Sequence edits to an antibody Fv against a cold-shock protein

The target is a cold-shock protein from Pseudomonadota.

Target sequence: MSTGIVKWFNSTKGYGFIQPDDGSADVFLHISAVERAGMSNIGEGKKVSFDVERGRTGKTAAVNLTAL

Starting Fv, with each chain numbered sequentially: VH: EVQLVESGPALVKPTQTLTLTCSFSGFSLSSPDVYVSWIRQPPGKALEWLALISVRISSNYITYSSSLKTRLTISKDTSKSQVVLTMTNMDPVDTATYYCARAEIDITKLSFTFDLWGRGTLVTVSS VL: QPVLTQPPSASGTPGQRVTISCSGSSSNIGFFSVSWYQQVPGTAPKLLIYGNDERPSGVPDRFSGSKSATSASLAISGLQSEDEADYYCAAWDLSGDIRYVFGGGTKLTVL

Folding the sequences together gives this model.
Amino acid sequence: MSTGIVKWFNSTKGYGFIQPDDGSADVFLHISAVERAGMSNIGEGKKVSFDVERGRTGKTAAVNLTAL
Amino acid sequence: EVQLVESGPALVKPTQTLTLTCSFSGFSLSSPDVYVSWIRQPPGKALEWLALISVRISSNYITYSSSLKTRLTISKDTSKSQVVLTMTNMDPVDTATYYCARAEIDITKLSFTFDLWGRGTLVTVSS
Amino acid sequence: QPVLTQPPSASGTPGQRVTISCSGSSSNIGFFSVSWYQQVPGTAPKLLIYGNDERPSGVPDRFSGSKSATSASLAISGLQSEDEADYYCAAWDLSGDIRYVFGGGTKLTVL
């Protein structure tokens, strides 16, 4: 379980990024994770908790998102 | 049985608006990460992605090809299990077979796939 | 030019191994998993490989996928005459709005 702040999210584009509190690299946030959390959008600067999944490319994505 | 079937006119005149319907069955509309997309293919040419819409009842997510988005509108009617694509200002270069396809997104694998395709419908745009 | 670049054609003889390359960028293949589609002439495309290297049910194990950095490869071992088709790589892309991109396609001829 990680925490961070939504760096930006654009519901029209369908994605954004989270800036983790621990200073690690930005984490990809897809609208499907936002919708699974019961939201249709999420604002810049919103505090969140999430789990990180490393994809087959080595890039990371947020899952199990919760607004704090 | 999961199926997608495209319907619409076979012939459209230049400047007219094309409307295509994708009728789908066998999808769970409460399932996460299930989408319908439109893809076209001009005769003898490569595939070109056009648009994608979530068919989950609770979702309003839509995305379009950036090069064509001013001409495209995608919508759904979940009560009829239909997705509709509208493309304005048709031109002979838009002559293509138009497919609808089921898309699945697996965010844990950063994977986006079209795992089921309709048979396609040929749309000819001629003066 | 297509966002994902494939050779326009490839060929092999029955029983041989053929590879088809797909070149992309950091915003697509470098970020997302690659899919491959097979299209037999006159038919709709069919999903062949997803998640870089996974096969859907019903796809023979002689089809395999791989990926390194921003490039991907489809390999077909034990080539058969029914493998004659067009092959497309594809991936999600983050340059601008999130979108799906296909390669230009490779026509495989079985000699």

All structures and effects on binding described here are computed predictions rather than measurements.

Round 1. Think of heavy-chain R56Y/T108S as a large predicted upgrade to binding over the starting Fv, the initial baseline. In CDR-H2, R56 only grazes target E35 and R36, whereas Y56 packs against E35. Tyrosine may suit this helix because it offers a broad surface without placing a positive charge near target R36. In CDR-H3, S108 lies against target E53 just as threonine does. The new contact points to Y56, although the two edits are not tested separately. Both enter the baseline.

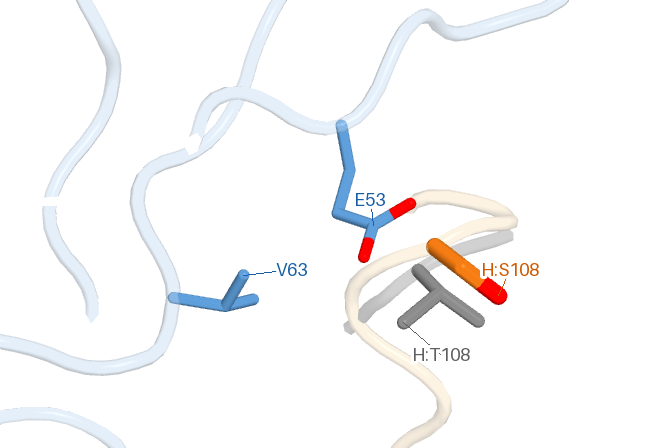
Heavy-chain T108S beside target E53 and V63, with the old side chain in gray, the new one in orange and target residues in blue. Here and below, any dashes link polar atoms that lie close in one sampled model; the description keeps to bonds found in a majority of the models.

Round 2. Provided heavy-chain I107V and light-chain L94I/I98L are present, the Fv's hold on the target is predicted to tighten. In CDR-H3, the smaller V107 keeps contact with target H30 but not V63. In CDR-L3, both new residues still pack against target Y15, although position 94 gives up target F28. Light-chain G96 gains a backbone hydrogen bond to target Y15, and light-chain D53 loses its salt bridge to target R56. These conservative edits may let CDR-L3 settle better against Y15, but the contacts single out none of them. All three are carried forward.

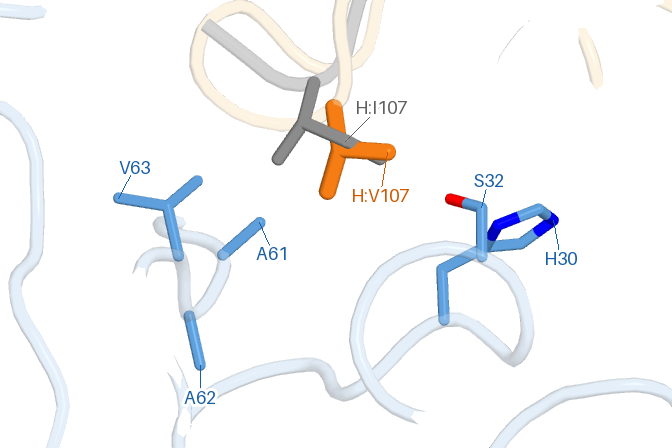
Heavy-chain I107V with target H30, S32, A61, A62 and V63.

Round 3. In terms of predicted binding, heavy-chain Y56H/Y61N makes the Fv far inferior to the baseline. Both edits replace CDR-H2 tyrosines. H56 makes no lasting contact in place of the packing on target E35. Y61 lies against target G14 and I31 and hydrogen-bonds to the backbone of target K13, while N61 merely brushes the target's H30 to E35 stretch. Heavy-chain P32 also loses target S32, though the salt bridge from light-chain D53 to target R56 returns. The smaller, polar side chains probably cannot cover the same surface, and neither is kept.

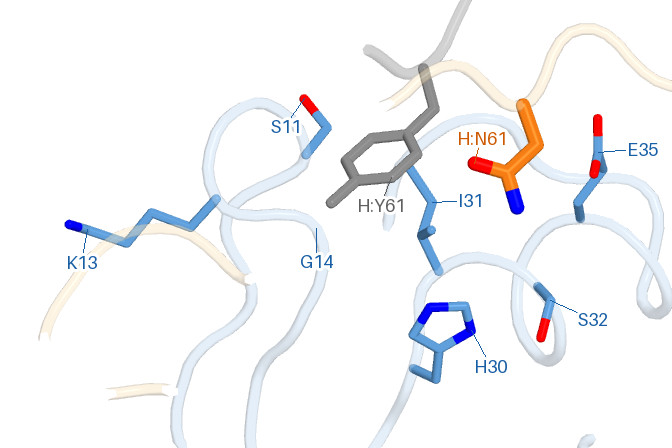
Heavy-chain Y61N with target K13, G14, H30, I31, S32 and E35.

Round 4. In silico, the affinity of the heavy-chain P32E/K109E variant declines sharply relative to the baseline. E32 in CDR-H1 retains proline's contacts with target S32, E35 and R36 and adds a salt bridge to R36. In CDR-H3, E109 trades lysine's packing and backbone hydrogen bond with target R56 for a salt bridge. Light-chain G51, D53 and E54 also engage that arginine, while heavy-chain Y61 loses its hydrogen bond to target K13. The added contacts do not explain the decline. Possibly proline's rigidity matters, or the exposed ion pairs fail to repay the cost of shedding water. The baseline stands.

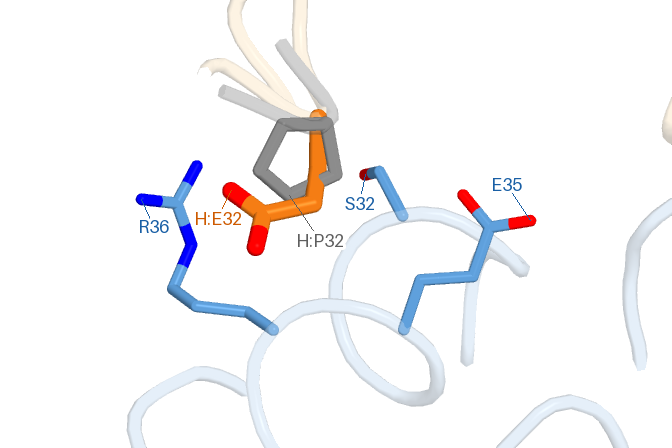
Heavy-chain P32E with target S32, E35 and R36.

Round 5. Per the model, heavy-chain K109F/F112L probably lowers affinity for the target. F109 still packs against target R56 but lacks the backbone hydrogen bond made by lysine. Position 112, also in CDR-H3, has no persistent target contact with either side chain. Light-chain D53 and E54 gain salt bridges to target R56, whereas heavy-chain V107 loses target H30 and heavy-chain Y61 loses its bond to target K13. A shift in CDR-H3 could account for the result, and the edits are dropped.

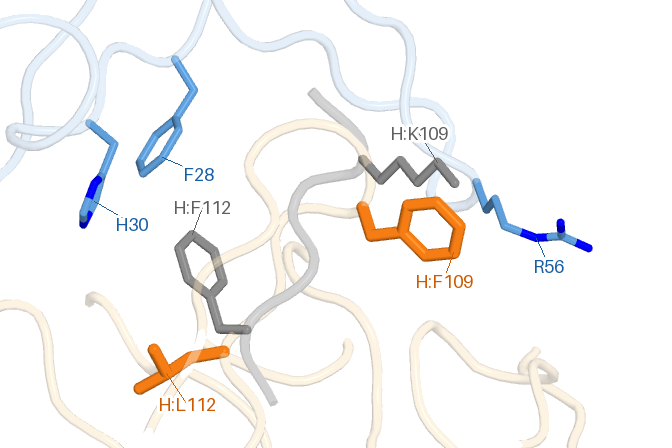
Heavy-chain K109F/F112L with target F28, H30 and R56.

Round 6. With heavy-chain Y35Q and light-chain W92L, computed binding strength seems higher than for the baseline. Y35 in CDR-H1 only skims target H30, I31 and S32, and Q35 skims H30 alone. In CDR-L3, W92 packs on target H30 in the starting Fv but has no lasting contact in the baseline, and L92 has none either. Heavy-chain Y61 loses its hydrogen bond to target K13, so the contacts offer no clear reason for the gain. Removing two bulky rings may give neighboring residues room to settle around target H30. Both edits join the baseline.

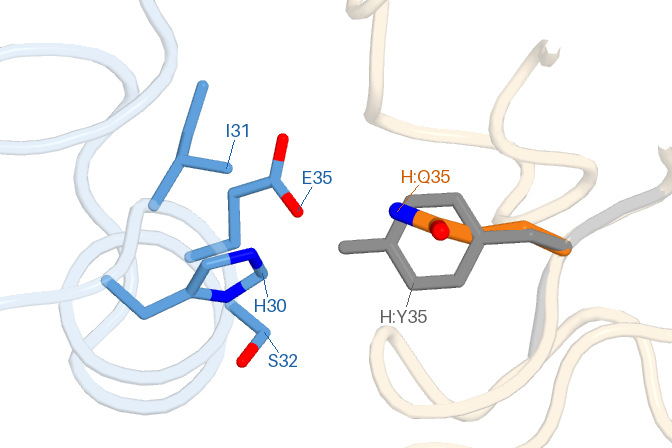
Heavy-chain Y35Q with target H30, I31, S32 and E35.

Round 7. Think of heavy-chain Y61F with light-chain I94V as a predicted downgrade to binding. F61 preserves the packing on target G14 and I31 but lacks tyrosine's hydroxyl. In the current baseline, I94 reaches both target Y15 and F28. The shorter V94 keeps the packing and backbone hydrogen bond with Y15 but loses F28. Light-chain L98 gains contact with target G14 and a backbone hydrogen bond to target K13. Either the missing hydroxyl or the thinner hydrophobic packing could be responsible, and neither edit is retained.

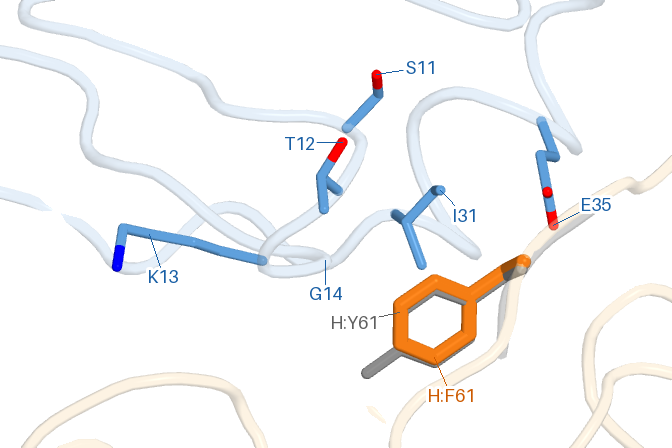
Heavy-chain Y61F with target S11, T12, K13, G14, I31 and E35.

Round 8. Provided heavy-chain Y56M and light-chain F31V/D97P are present, the Fv's hold is predicted to loosen greatly. The variant cannot be placed reliably on the target, so only the old contacts can be read. Y56 packs on target E35, F31 in CDR-L1 lies against target F17, F28 and K59, and D97 in CDR-L3 forms a salt bridge with target K13. Valine probably covers less of the aromatic patch, while proline removes a charge and constrains the loop. The baseline is unchanged.

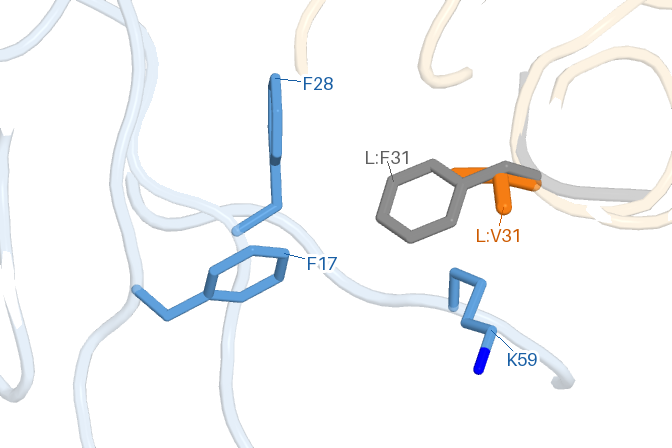
Light-chain F31V with target F17, F28 and K59, the variant laid onto the earlier design's pose.

Round 9. In terms of modelled binding, heavy-chain I105L with light-chain F32P leaves the Fv far inferior to the baseline. Again no dependable binding geometry emerges. I105 in CDR-H3 has only glancing contact with target H30 and S32, whereas F32 in CDR-L1 packs against target F28. Proline removes that aromatic pairing and may distort the loop, making it the likelier cause, though the leucine cannot be cleared. Both edits are set aside.

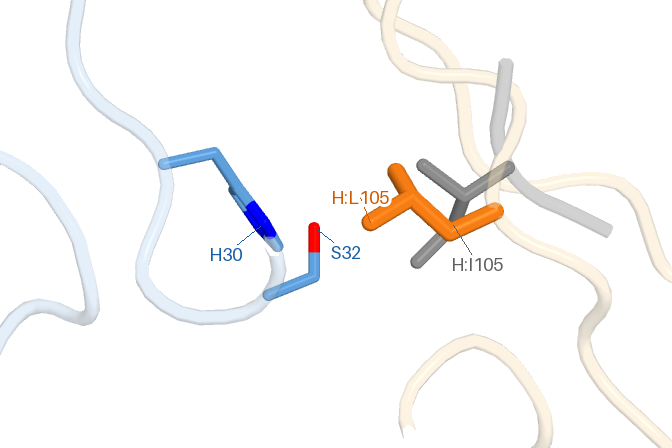
Heavy-chain I105L with target H30 and S32.

Round 10. In silico, the affinity of the heavy-chain S31G/D33L/Y56H variant falls far below that of the baseline. In CDR-H1, G31 loses serine's faint contact with target R36, and L33 rests on target S32 in place of the salt bridge to R36. H56 again fails to take over the packing on target E35. Heavy-chain P32 loses target S32, E35 and R36 as well. New light-chain contacts with target K13, R56 and T57 apparently cannot offset this broad retreat from the helix, and the edits are discarded.

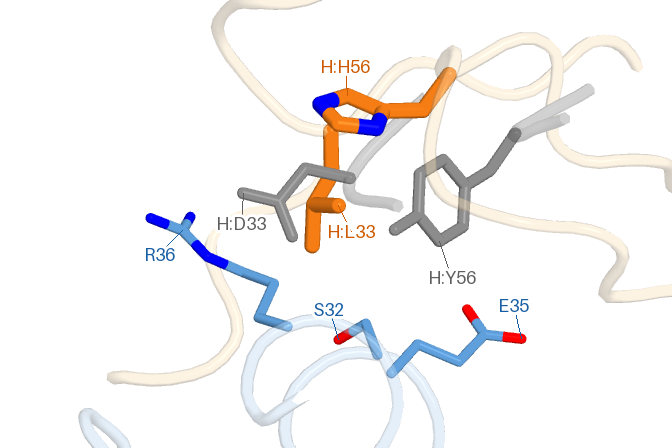
Heavy-chain D33L/Y56H with target S32, E35 and R36.

Round 11. Per the model, heavy-chain S30T/Q35Y with light-chain I94F probably lowers affinity. Position 30 in CDR-H1 makes no lasting contact either way, and the restored Y35 again only skims target H30, I31 and S32. F94 keeps isoleucine's contacts with target Y15 and F28, but light-chain F31 loses target F17. Heavy-chain S108 gains target E53, and light-chain L98 bonds to the backbone of target K13. The larger F94 may crowd the aromatic patch, or the return of Y35 may undo part of round 6. None is adopted.

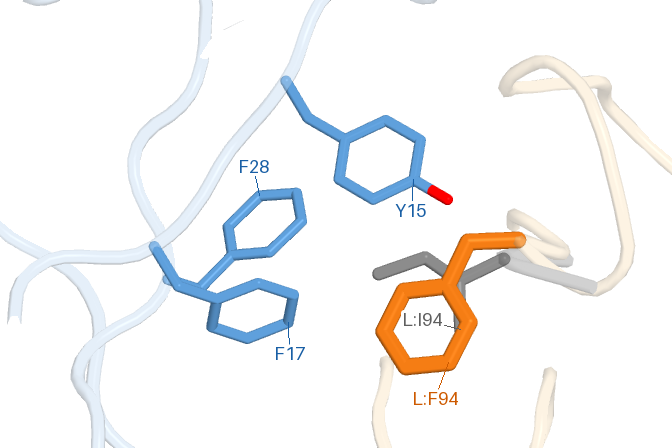
Light-chain I94F with target Y15, F17 and F28.

Round 12. With heavy-chain F112V and light-chain G30E, predicted binding strength seems much lower than for the baseline. F112 now packs against target H30, and V112 loses that contact. In CDR-L1, the edit at position 30 exchanges a marginal contact with target K59 for one with target T57. Heavy-chain I105 and S108 pick up target H30 and E53, respectively, while light-chain I94 loses target F28. The phenylalanine may support the surrounding loops as well as touch the target, although losing glycine's flexibility could also matter. The baseline remains.

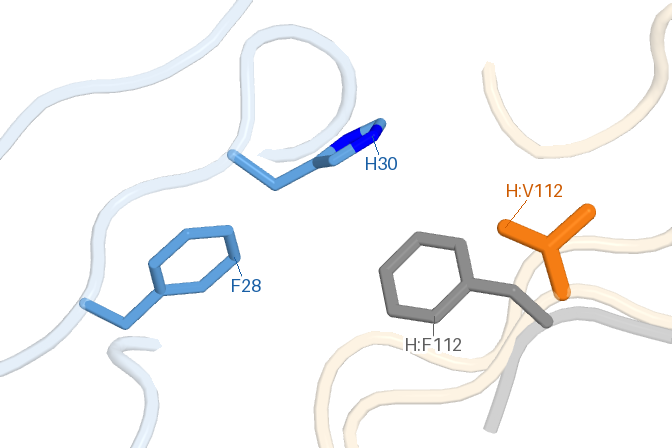
Heavy-chain F112V with target F28 and H30.

Round 13. Think of heavy-chain D33H/F112H as a large downgrade to predicted binding. H33 packs against and hydrogen-bonds to target R36, but cannot supply aspartate's negative charge. H112 has no lasting contact with target H30, which suggests that a smaller, polar ring is no substitute for phenylalanine. The shifts at heavy-chain I105 and S108 and light-chain I94 repeat those of round 12, and light-chain L98 gains its backbone bond to target K13. Neither histidine is kept.

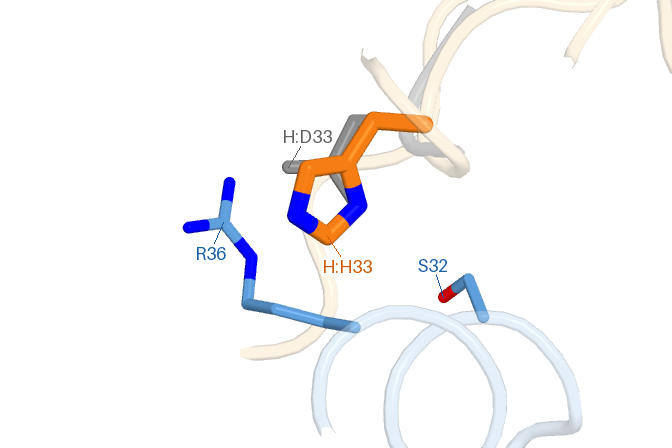
Heavy-chain D33H with target S32 and R36.

Round 14. Provided heavy-chain S31T/S59R/F112H is present, the Fv's hold is expected to loosen markedly. The predicted placement is too uncertain to yield contacts. In the baseline, S31 grazes target R36, S59 in CDR-H2 hydrogen-bonds to target E35, and F112 packs on target H30. Arginine could in principle pair with E35, but may be too long for a site that serine already reaches. Because F112H also appears in round 13, the arginine need not be the cause. The baseline is retained.

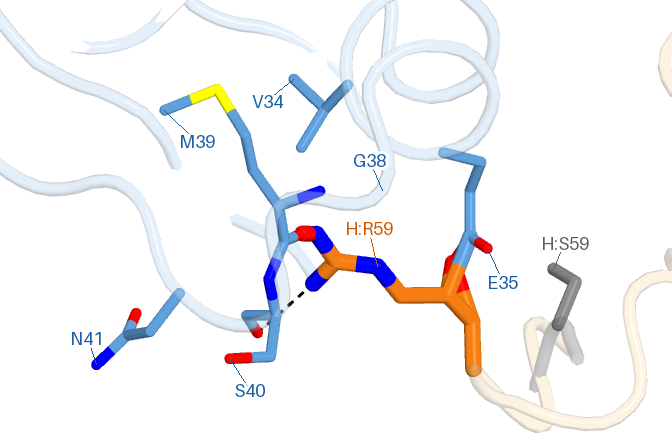
Heavy-chain S59R with target V34, E35, G38, M39, S40 and N41.

Round 15. In terms of predicted binding, heavy-chain Y56S/I57V with light-chain I94L makes the Fv far inferior to the baseline. S56 loses the packing on target E35, and neighboring position 57 has no lasting contact before or after. L94 keeps its interactions with target Y15 but not F28. New hydrogen bonds, from heavy-chain D33 to target S32 and from light-chain L98 to target K13, seem insufficient to compensate. As with histidine, the smaller residue at position 56 probably leaves part of the helix uncovered. The edits are not carried forward.

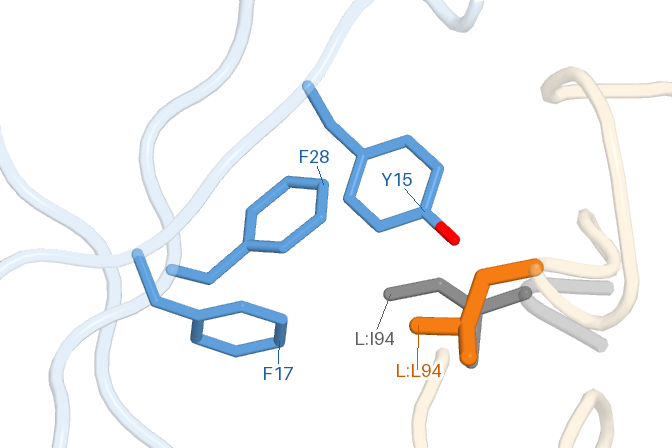
Light-chain I94L with target Y15, F17 and F28.

Round 16. In silico, the affinity of the variant carrying heavy-chain S59H/F112V and light-chain I94L declines steeply relative to the baseline. No reliable complex is obtained. The replaced residues hydrogen-bond to target E35, pack on target H30 and span target Y15 and F28, respectively. Histidine may be too bulky at position 59, but the other two edits also occur in variants with much weaker predicted binding, so the cause stays unresolved. All three are dropped.

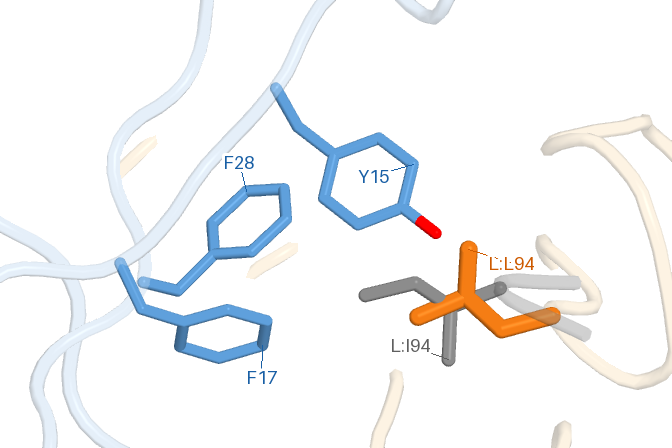
Light-chain I94L with target Y15, F17 and F28, the variant laid onto the earlier design's pose.

The best design overall is the baseline set in round 6, carrying heavy-chain Y35Q/R56Y/I107V/T108S and light-chain W92L/L94I/I98L. Its interface is modelled with confidence, and it is predicted to bind far better than the starting Fv.

Final sequence: VH: EVQLVESGPALVKPTQTLTLTCSFSGFSLSSPDVQVSWIRQPPGKALEWLALISVYISSNYITYSSSLKTRLTISKDTSKSQVVLTMTNMDPVDTATYYCARAEIDVSKLSFTFDLWGRGTLVTVSS VL: QPVLTQPPSASGTPGQRVTISCSGSSSNIGFFSVSWYQQVPGTAPKLLIYGNDERPSGVPDRFSGSKSATSASLAISGLQSEDEADYYCAALDISGDLRYVFGGGTKLTVL

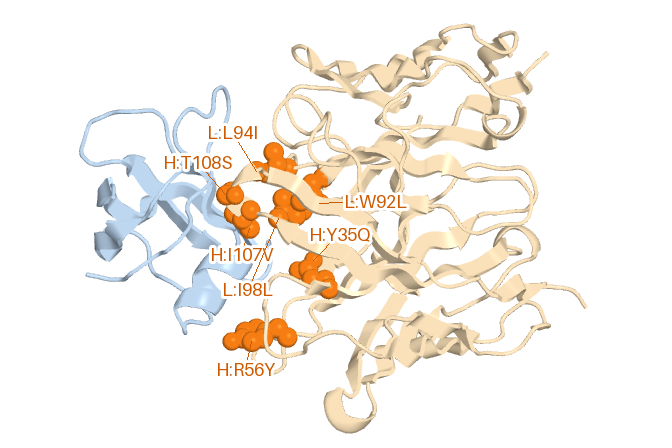
The whole final complex, with the target in pale blue, the Fv in pale orange and side chains that differ from the start as orange spheres.

The predictions favor hydrophobic cover for the target's exposed strands, although no edit is tested alone and each assignment is an inference. Light-chain F31 and F32 supply aromatic rings against target F28, with F31 also reaching F17, and heavy-chain L110 adds aliphatic packing on target F28, K59 and A61. Light-chain I94 and L98 cover target Y15, which also hydrogen-bonds to the CDR-L3 backbone, and variants with isoleucine at 94 fare better than those with valine, leucine or phenylalanine. Target H30 is met by heavy-chain F112 and the compact V107.

Around the target helix, the predictions favor heavy-chain Y56 against E35, Y61 against G14 and I31, P32 against S32, E35 and R36, and a small hydrogen-bonding S59 beside E35. Two acidic residues meet basic ones: heavy-chain D33 pairs with target R36, and light-chain D97 with target K13. The predictions disfavor shrinking the contacting aromatics, placing proline at light-chain 32 or 97, enlarging heavy-chain S59, and keeping both bulky, scarcely engaged rings at heavy-chain 35 and light-chain 92. Extra salt bridges to target R56 appear repeatedly in variants with lower predicted affinity, so they seem a poor exchange for close packing on the strands and helix.